# Reshaping a minibinder against an HpcH/HpaI aldolase domain

The target is an HpcH/HpaI aldolase/citrate lyase domain-containing protein from Actinomycetes. The site comprises its N-terminal strand, the acidic helix that follows, and a neighboring patch from farther along the chain.

Target sequence: MYRITQRLMDMIDDRQVPVGMQCFTGDHTLIEVMGSAGMDYVWIDSEHSGINPRALEDSIRVADGAGLSTIVRIPEPDDTTSARRALEAGAEGIVVPMVRSAGDIENLLDALRYPPNGRRGICPAYRAAGYAISTFTDYAEASDASLLLIPMIETVDGLEHVEEICAIPEVKIVVFAAGELSFALGENANADIHGNDKILAAHQRVKAAARENDVVLLGGPILGPTAESCAKALEDDIGVFCLGIDVMSFRKVVEDAVGAANAAVAGSPAYTRPAAPPSGFFSR

Starting 89-residue minibinder: SEEQERLLPKFVFKLYGKVKAYLKSKGKKVGEYLRYIEAEIKDGIVYIEIKSNYAAYFIEIDAKELTEEGIDKAVDKANNKFKELFEKS

Co-folded model of the target and the binder:
């Protein structure tokens, strides 16, 4: 059995905004819920999570069954093994963290393209190839043509080379994450685009490079999304939405639920809730 | 056969492009009308599923048509069968 999907790119080509969420847990039930709730993609994270290759493949299998496109963030920009394994498992795209140059992306492409166009090892015994015995010649052509690399512009060097990065044909989406780039520029890591002249200039540069090359921006996670915050993302030229991070979105839901219980009980003559910890308890 | 199995990925890839082009020609959003194309060869038949948000389309072609020389004709046959099913829905 052999399957092809390019739905993430097909939506982008039609000026439809894909919406998704970052998955740090690799949890199968949460991935199914994301699909059931109407998300278009899931970002399976392996940079900042302990997900192993087997768990990654299982998460991709669940995402496929839930009708979700899959993009996988690899641990390091030069981790060609993790990138290949994600593609072999059936991921549609590779999110590349900490990109410094077009050379980082070209090195990945060299490892992910089949000969003569690259040095990827020929083996058909994996999920993306349908476990077929004799697929390497014709599969290789289809695989190379479908490569999607999604660089994150989150370093000073990546910003300085963003035009060359966006000019790479396999780069159709770039991530602009204001928080991580602010930290790299020596600014407040939580500064928004419009509250900092350096970040505003960086955003304008990335936006211009993307527009010149028909590349779409994927923004940083919109935590606690509203119609207003999503509209703001559109004003900032974000064309792929990240509507949260599974663990942080769940924390927010639980915090709001506890807050609602506290508010209700505060009005009761019969019951109390424990006092909240002093402000700044965890900020030291 | 081994040749048929070898050509299956190329066939599905070419069919994806043809189905996408047809859907665009009908003014359809491809991301809504084309989620995936999946195919397998079983008992001398290529079984094809084309999935959208709204329906699944099932197509069969004779696996003997899946040859180096015949692949484009086989793709066009599968695409024409999709067009017939799509226009009825």
């Amino acid at each position: 059995m052999y399957r092809i999907t390019q739905r993430l790119m097909d939506m982008i080509d039609d000026r439809q905004v894909p919406v998704g969420m970052q998955c740090f847990t690799g949890d199968h039930t949460l991935i199914e819920v994301m699909g059931s709730a109407g998300m278009d993609y899931v970002w399976i994270d392996s940079e900042h999570s302990g997900i192993n290759p087997r768990a990654l493949e299982d998460s991709i299998r669940v995402a496929d069954g839930a009708g979700l496109s899959t993009i996988v963030r690899i641990p390091e920009p030069d981790d060609t093994t993790s990138a290949r394994r994600a593609l072999e498992a059936g991921a549609e795209g590779i999110v590349v963290p900490m990109v410094r140059s077009a050379g980082d992306i070209e090195n990945l492409l060299d490892a992910l393209r089949y000969p003569p166009n690259g040095r990827r090892g020929i083996c058909p015994a994996y999920r993306a190839a349908g476990y077929a015995i004799s697929t390497f010649t014709d599969y290789a052509e289809a695989s190379d043509a479908s490569l999607l690399l999604i660089p994150m512009i989150e370093t000073v060097d990546g910003l300085e080379h963003v035009e060359e990065i966006c000019a790479i044909p396999e780069v159709k989406i770039v991530v602009f994450a204001a928080g991580e780039l602010s930290f790299a520029l020596g600014e407040n890591a939580n500064a928004d685009i419009h509250g900092n002249d350096k970040i505003l200039a960086a955003h304008q540069r990335v936006k211009a490079a993307a527009r010149e090359n028909d590349v779409v921006l994927l923004g940083g996670p919109i935590l606690g999304p509203t119609a207003e915050s999503c509209a703001k993302a559109l004003e900032d030229d974000i064309g792929v939405f990240c509507l949260g991070i599974d663990v942080m979105s769940f924390r927010k839901v639980v915090e709001d639920a506890v807050g609602a219980a506290n508010a209700a009980v505060a009005g009761s003559p019969a019951y109390t809730r424990p006092a909240a910890p002093p402000s700044g308890f965890f900020s030291r | 056969s081994e040749e048929q199995e070898r050509l299956l990925p190329k066939f599905v890839f070419k069919l994806y492009g043809k189905v996408k082009a047809y859907l665009k020609s009908k003014g359809k959003k491809v991301g809504e009308y084309l989620r995936y194309i999946e195919a397998e060869i079983k008992d001398g038949i290529v079984y094809i599923e084309i999935k959208s948000n709204y329906a699944a389309y099932f197509i069969e072609i004779d696996a003997k048509e899946l040859t180096e020389e015949g692949i484009d004709k086989a793709v066009d046959k599968a695409n024409n069968k999709f067009k017939e099913l799509f226009e009825k829905s």

The binder met this site with its first helix, a loop and its first strand. All structures and binding outcomes here were computed, not measured. In each substitution, the numbered position is the binder's.

## The helix and strand beside the target's N-terminus

The first design made L8I, at a helix leucine that lay against target Y2. Its ranking was essentially unchanged, so the starting design stayed. Isoleucine still touched Y2, suggesting that either aliphatic shape could cover the ring.

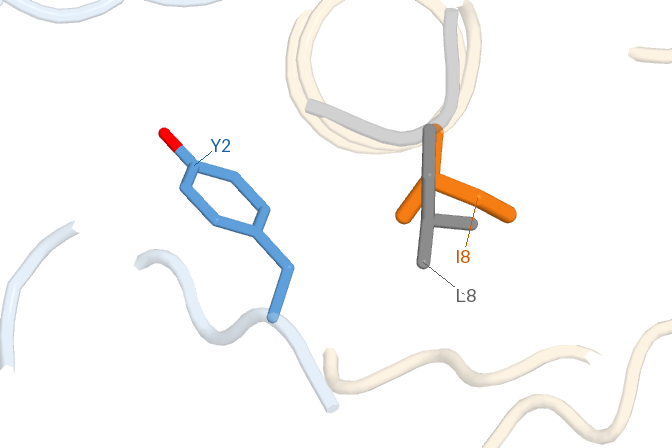
L8I beside target Y2, with the old side chain gray, the new one orange and target residues blue. Dashes in these pictures mark polar contacts in a single prediction; the text goes by what most predictions agree on, which may be fewer bonds.

In P9L/E40K, the helix proline had touched target Y2 and Y139, and the strand glutamate target M1. The modelled interface deteriorated, and the pair was dropped. Both positions kept their partners and L9 also reached target I4, but binder R6 and K10 lost their salt bridges to target D138. The larger leucine may have shifted the helix.

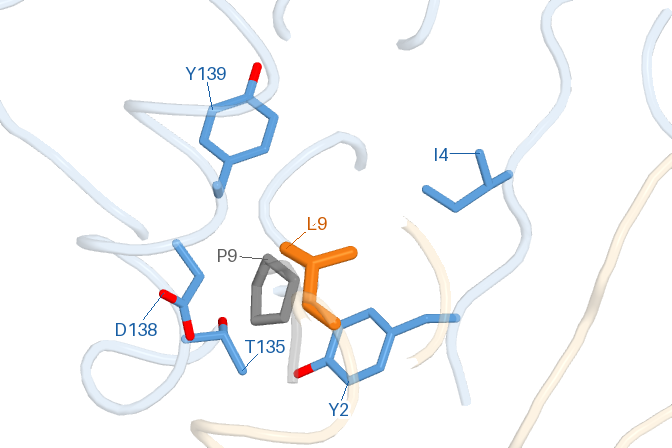
P9L among target Y2, I4, D138 and Y139.

## The loop and its neighbors

V30K/R35L changed a loop valine that touched target D10 and hydrogen-bonded through its backbone to D14. It also replaced a strand arginine that bonded to target T5 and G67 while lying close to the like-charged R7. The design ranked far worse and was discarded. No reliable pose emerged; losing the arginine's bond to G67 may have outweighed any relief from repulsion, though V30K could also be responsible.

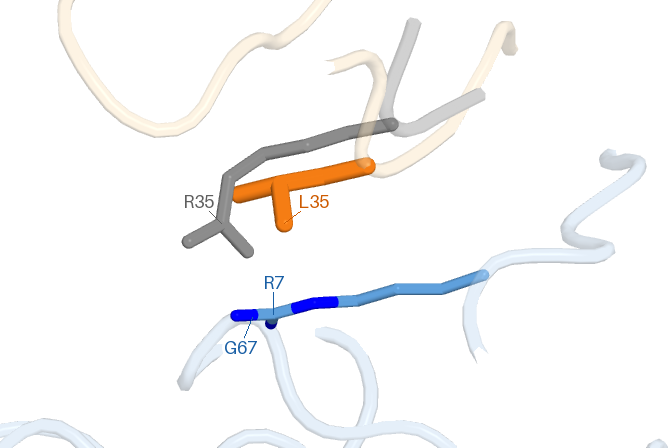
R35L near target R7 and G67.

Next came E5V/K29D. Helix residue E5 only grazed target S134, whereas loop residue K29 rested against target D14 and Q16 and hydrogen-bonded to the D14 backbone. Binding was predicted to weaken sharply, so neither was kept. The binder could not be placed with confidence, plausibly because D29 brought negative charge toward D14.

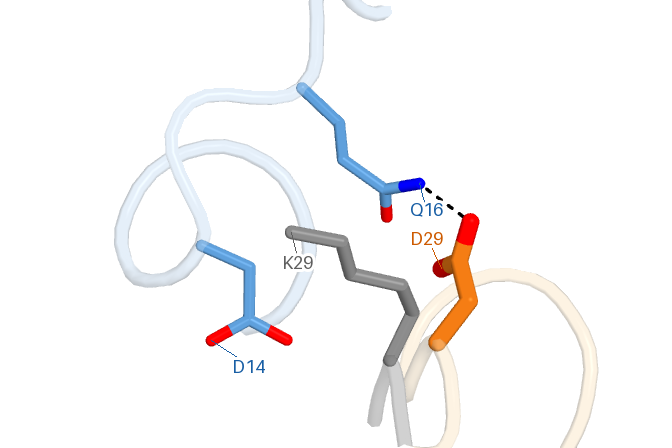
K29D beside target D14 and Q16.

K29F/E32N altered the same lysine along with a loop glutamate that hydrogen-bonded to target Q16. The modelled interface improved, making this the best design so far. F29 lay against D14 and Q16 without the lysine's hydrogen bond, and N32 kept the bond to Q16. The ring's broad surface, the removal of an acid near an acidic helix, or both may have helped.

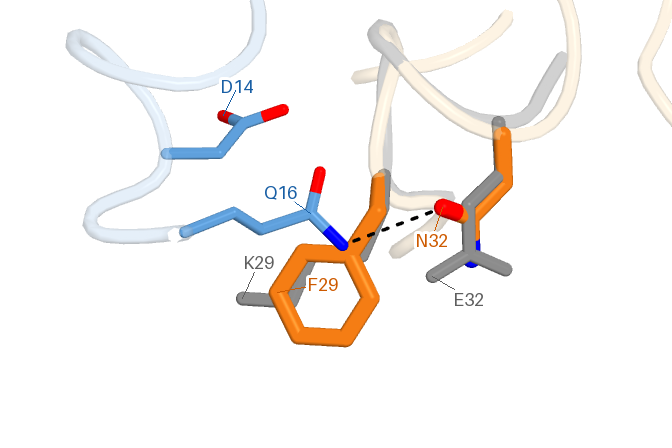
K29F/E32N with target D14 and Q16.

## Along the helix and strand

S1G trimmed the binder's first residue, which had no stable contact with the target. Predicted binding held level, and the substitution was set aside. Glycine made no lasting contact either, which probably explains the indifference.

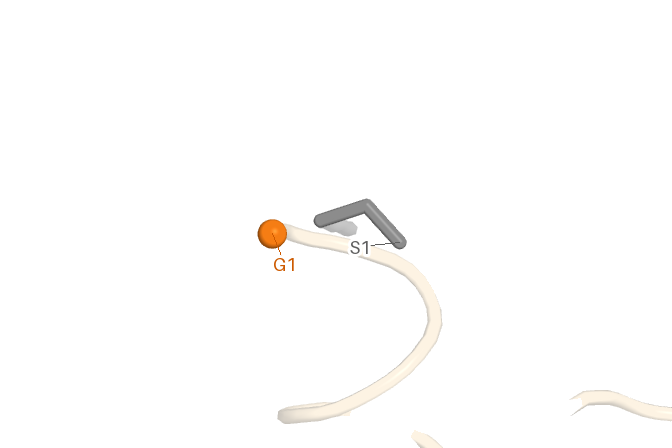
S1G, with no target residue close enough to be drawn.

In E5R/E38V, E5 had brushed target S134 and T135, and strand residue E38 had touched target M1 and R3. This design was predicted to bind more weakly than the best so far and was not retained. R5 found no steady partner, V38 kept both neighbors, and binder F13 and K20 lost contacts with target A145 and Q6, respectively. Valine cannot complement the charge of R3, which may have contributed.

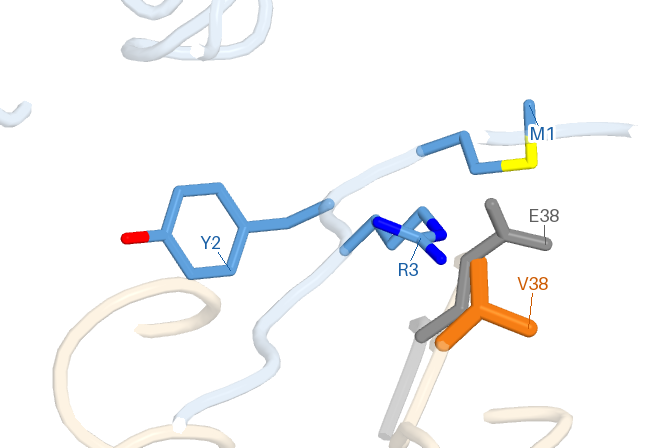
E38V opposite target M1, Y2 and R3.

Y16I replaced a helix tyrosine that lay against target I4, T5 and Q6 and hydrogen-bonded to D10 and the Q6 backbone. The ranking fell steeply, so tyrosine stayed. The variant had no convincing bound arrangement, probably because isoleucine lacks both the ring's reach and the hydroxyl.

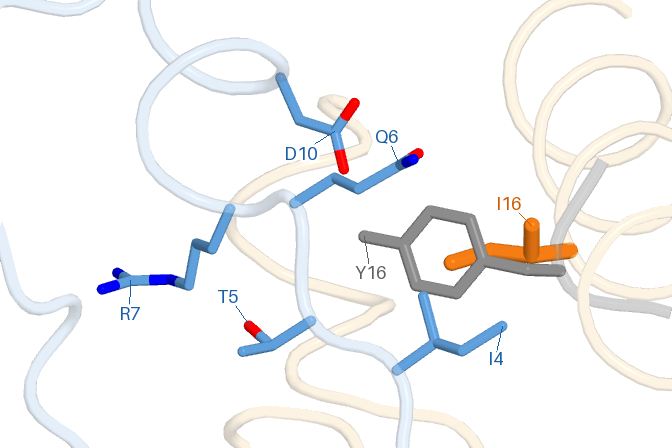
Y16I amid target I4, T5, Q6 and D10.

L8V/A39Q involved two neighbors of target Y2: the leucine touched it, and the strand alanine paired with it backbone to backbone. The pair was predicted to weaken binding and was left behind. Both interactions survived, so the contacts did not explain the decline.

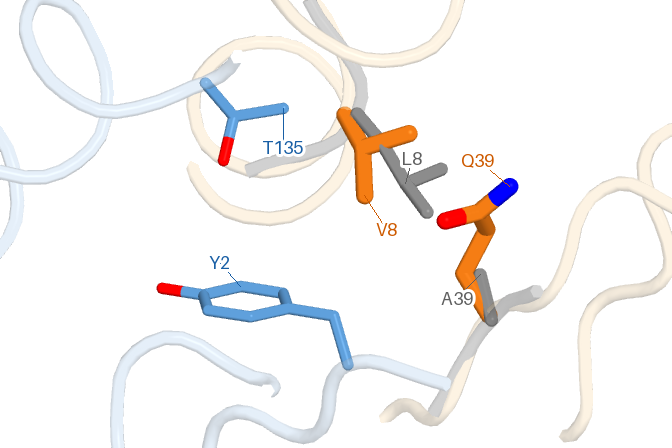
L8V/A39Q near target Y2 and T135.

S1G/F13I revisited the free first residue and changed a helix phenylalanine that touched target I4, A142 and A145. The design ranked better and became the best so far. I13 kept I4 and A142, gave up A145 and gained Y2, while binder K20 lost its hydrogen bond to target Q6. Since S1G alone had been neutral, F13I probably supplied the gain, perhaps by fitting this hydrophobic patch more snugly.

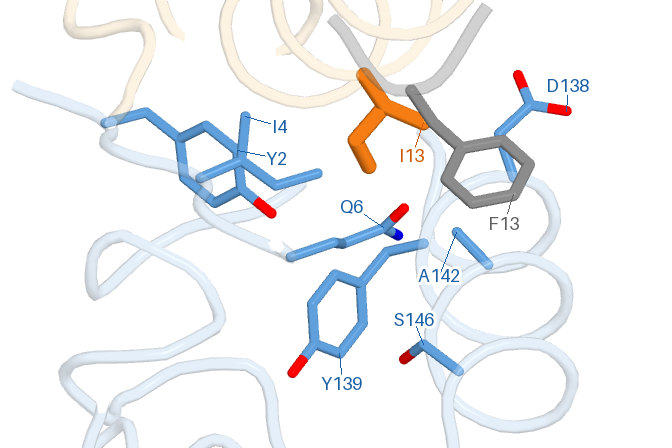
F13I among target Y2, I4, Y139 and A142.

## The strand pairing and the loop

I37Q/E38D changed adjacent strand residues. I37 had paired with the backbone of target I4, and E38 had touched target M1 and formed a salt bridge with R3. The modelled interface deteriorated badly, and both were rejected. No dependable complex was predicted. Glutamine and aspartate suit strands less well than the residues they replaced, and the shorter acid may have struggled to reach R3.

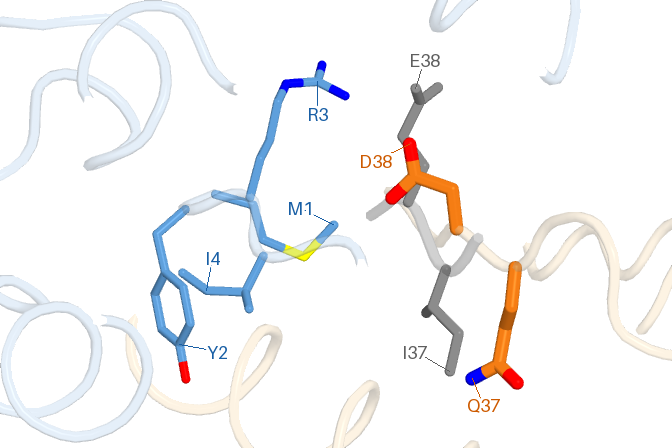
I37Q/E38D along target M1, Y2, R3 and I4.

E38W changed only the glutamate that bridged to target R3. It was predicted to bind much more weakly and was not adopted. Tryptophan still touched M1 and R3, but the salt bridge was gone, suggesting that bulk could not replace a well-placed charge.

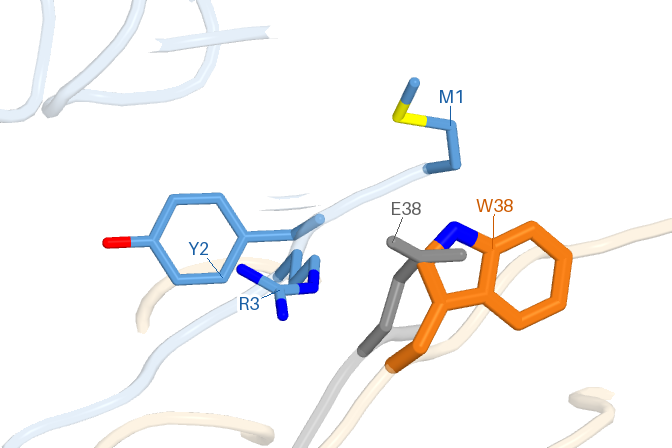
E38W facing target M1, Y2 and R3.

L7V/F29W combined a helix position lacking steady target contact with the loop ring resting on target D14 and Q16. It ranked far below the best design so far, which stood. W29 kept the same partners and V7 gained none, leaving the cause unclear. The larger ring may have fitted poorly, or valine may have unsettled the helix.

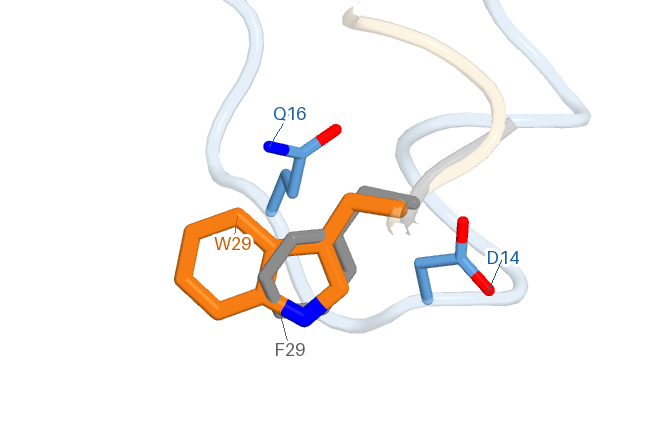
F29W against target D14 and Q16.

## The helix face

V12A shortened a side chain that touched target Y2 and I4. The substitution was predicted to strengthen binding and was carried forward. A12 retained only Y2. Alanine favors helices more than valine does, and its small size may have let the helix settle against the target.

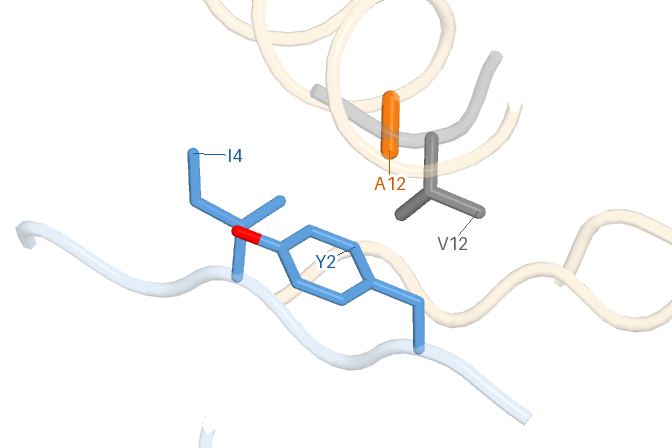
V12A beside target Y2 and I4.

L7V/L8Y changed the leucine without a steady target partner and its neighbor against target Y2. The ranking dropped a long way, and both leucines were kept. The binder's position became uncertain. Tyrosine may have crowded Y2, but L7V had also appeared in another much poorer design, and neither substitution was tested alone.

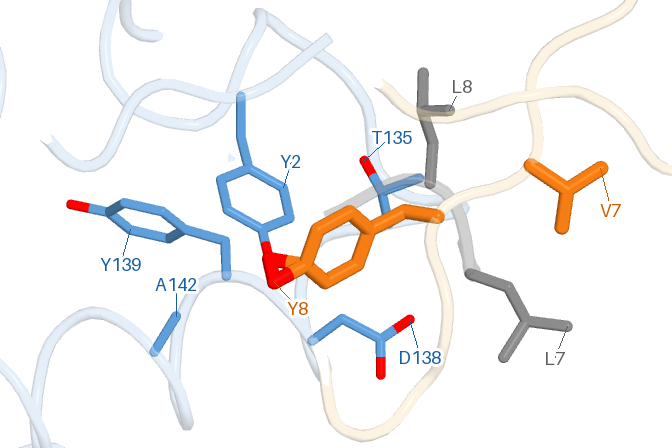
L7V/L8Y near target Y2, T135, D138 and Y139.

E5P/K10L replaced a glutamate that by then had no stable target contact and a lysine salt-bridged to target D138. Predicted binding was about the same, so the best design so far remained. P5 found no partner, L10 touched target T135 and D138, and binder R6, P9 and I13 gained contacts with target A132, A129 and Y139, respectively. This added packing may have offset the lost salt bridge.

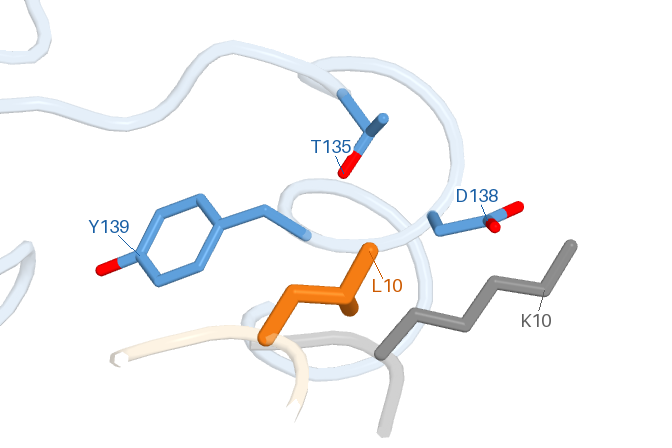
K10L beside target T135, D138 and Y139.

## What this target wants from a binder

The best design overall carried S1G/V12A/F13I/K29F/E32N. It ranked far better than the start, and its interface was predicted with confidence.

Its sequence: GEEQERLLPKFAIKLYGKVKAYLKSKGKFVGNYLRYIEAEIKDGIVYIEIKSNYAAYFIEIDAKELTEEGIDKAVDKANNKFKELFEKS

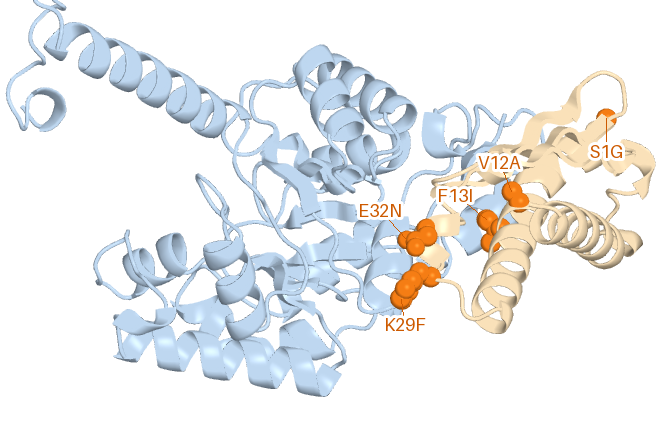
The final complex, with the target pale blue, the binder pale orange and side chains that differ from the start as orange spheres.

The predictions favor a binder strand that pairs through I37 and A39 with the backbone of target I4 and Y2, with glutamate at 38 facing target R3. On the binder's helix, they favor tyrosine at 16 to bond with target Q6 and D10, and modest nonpolar side chains around target Y2 and I4: leucine or isoleucine at 8, alanine at 12 and isoleucine at 13. In the loop, F29 and N32 were favored together against target D14 and Q16. Binder position 1 appeared tolerant, and the K10 salt bridge seemed replaceable when other packing formed.

The predictions argue most directly against isoleucine at 16 and tryptophan at 38. Evidence from paired substitutions, which is less certain, also cautions against an acid or tryptophan at 29, valine at 7, larger residues at 8 or 9, and disturbing V30, R35 or I37.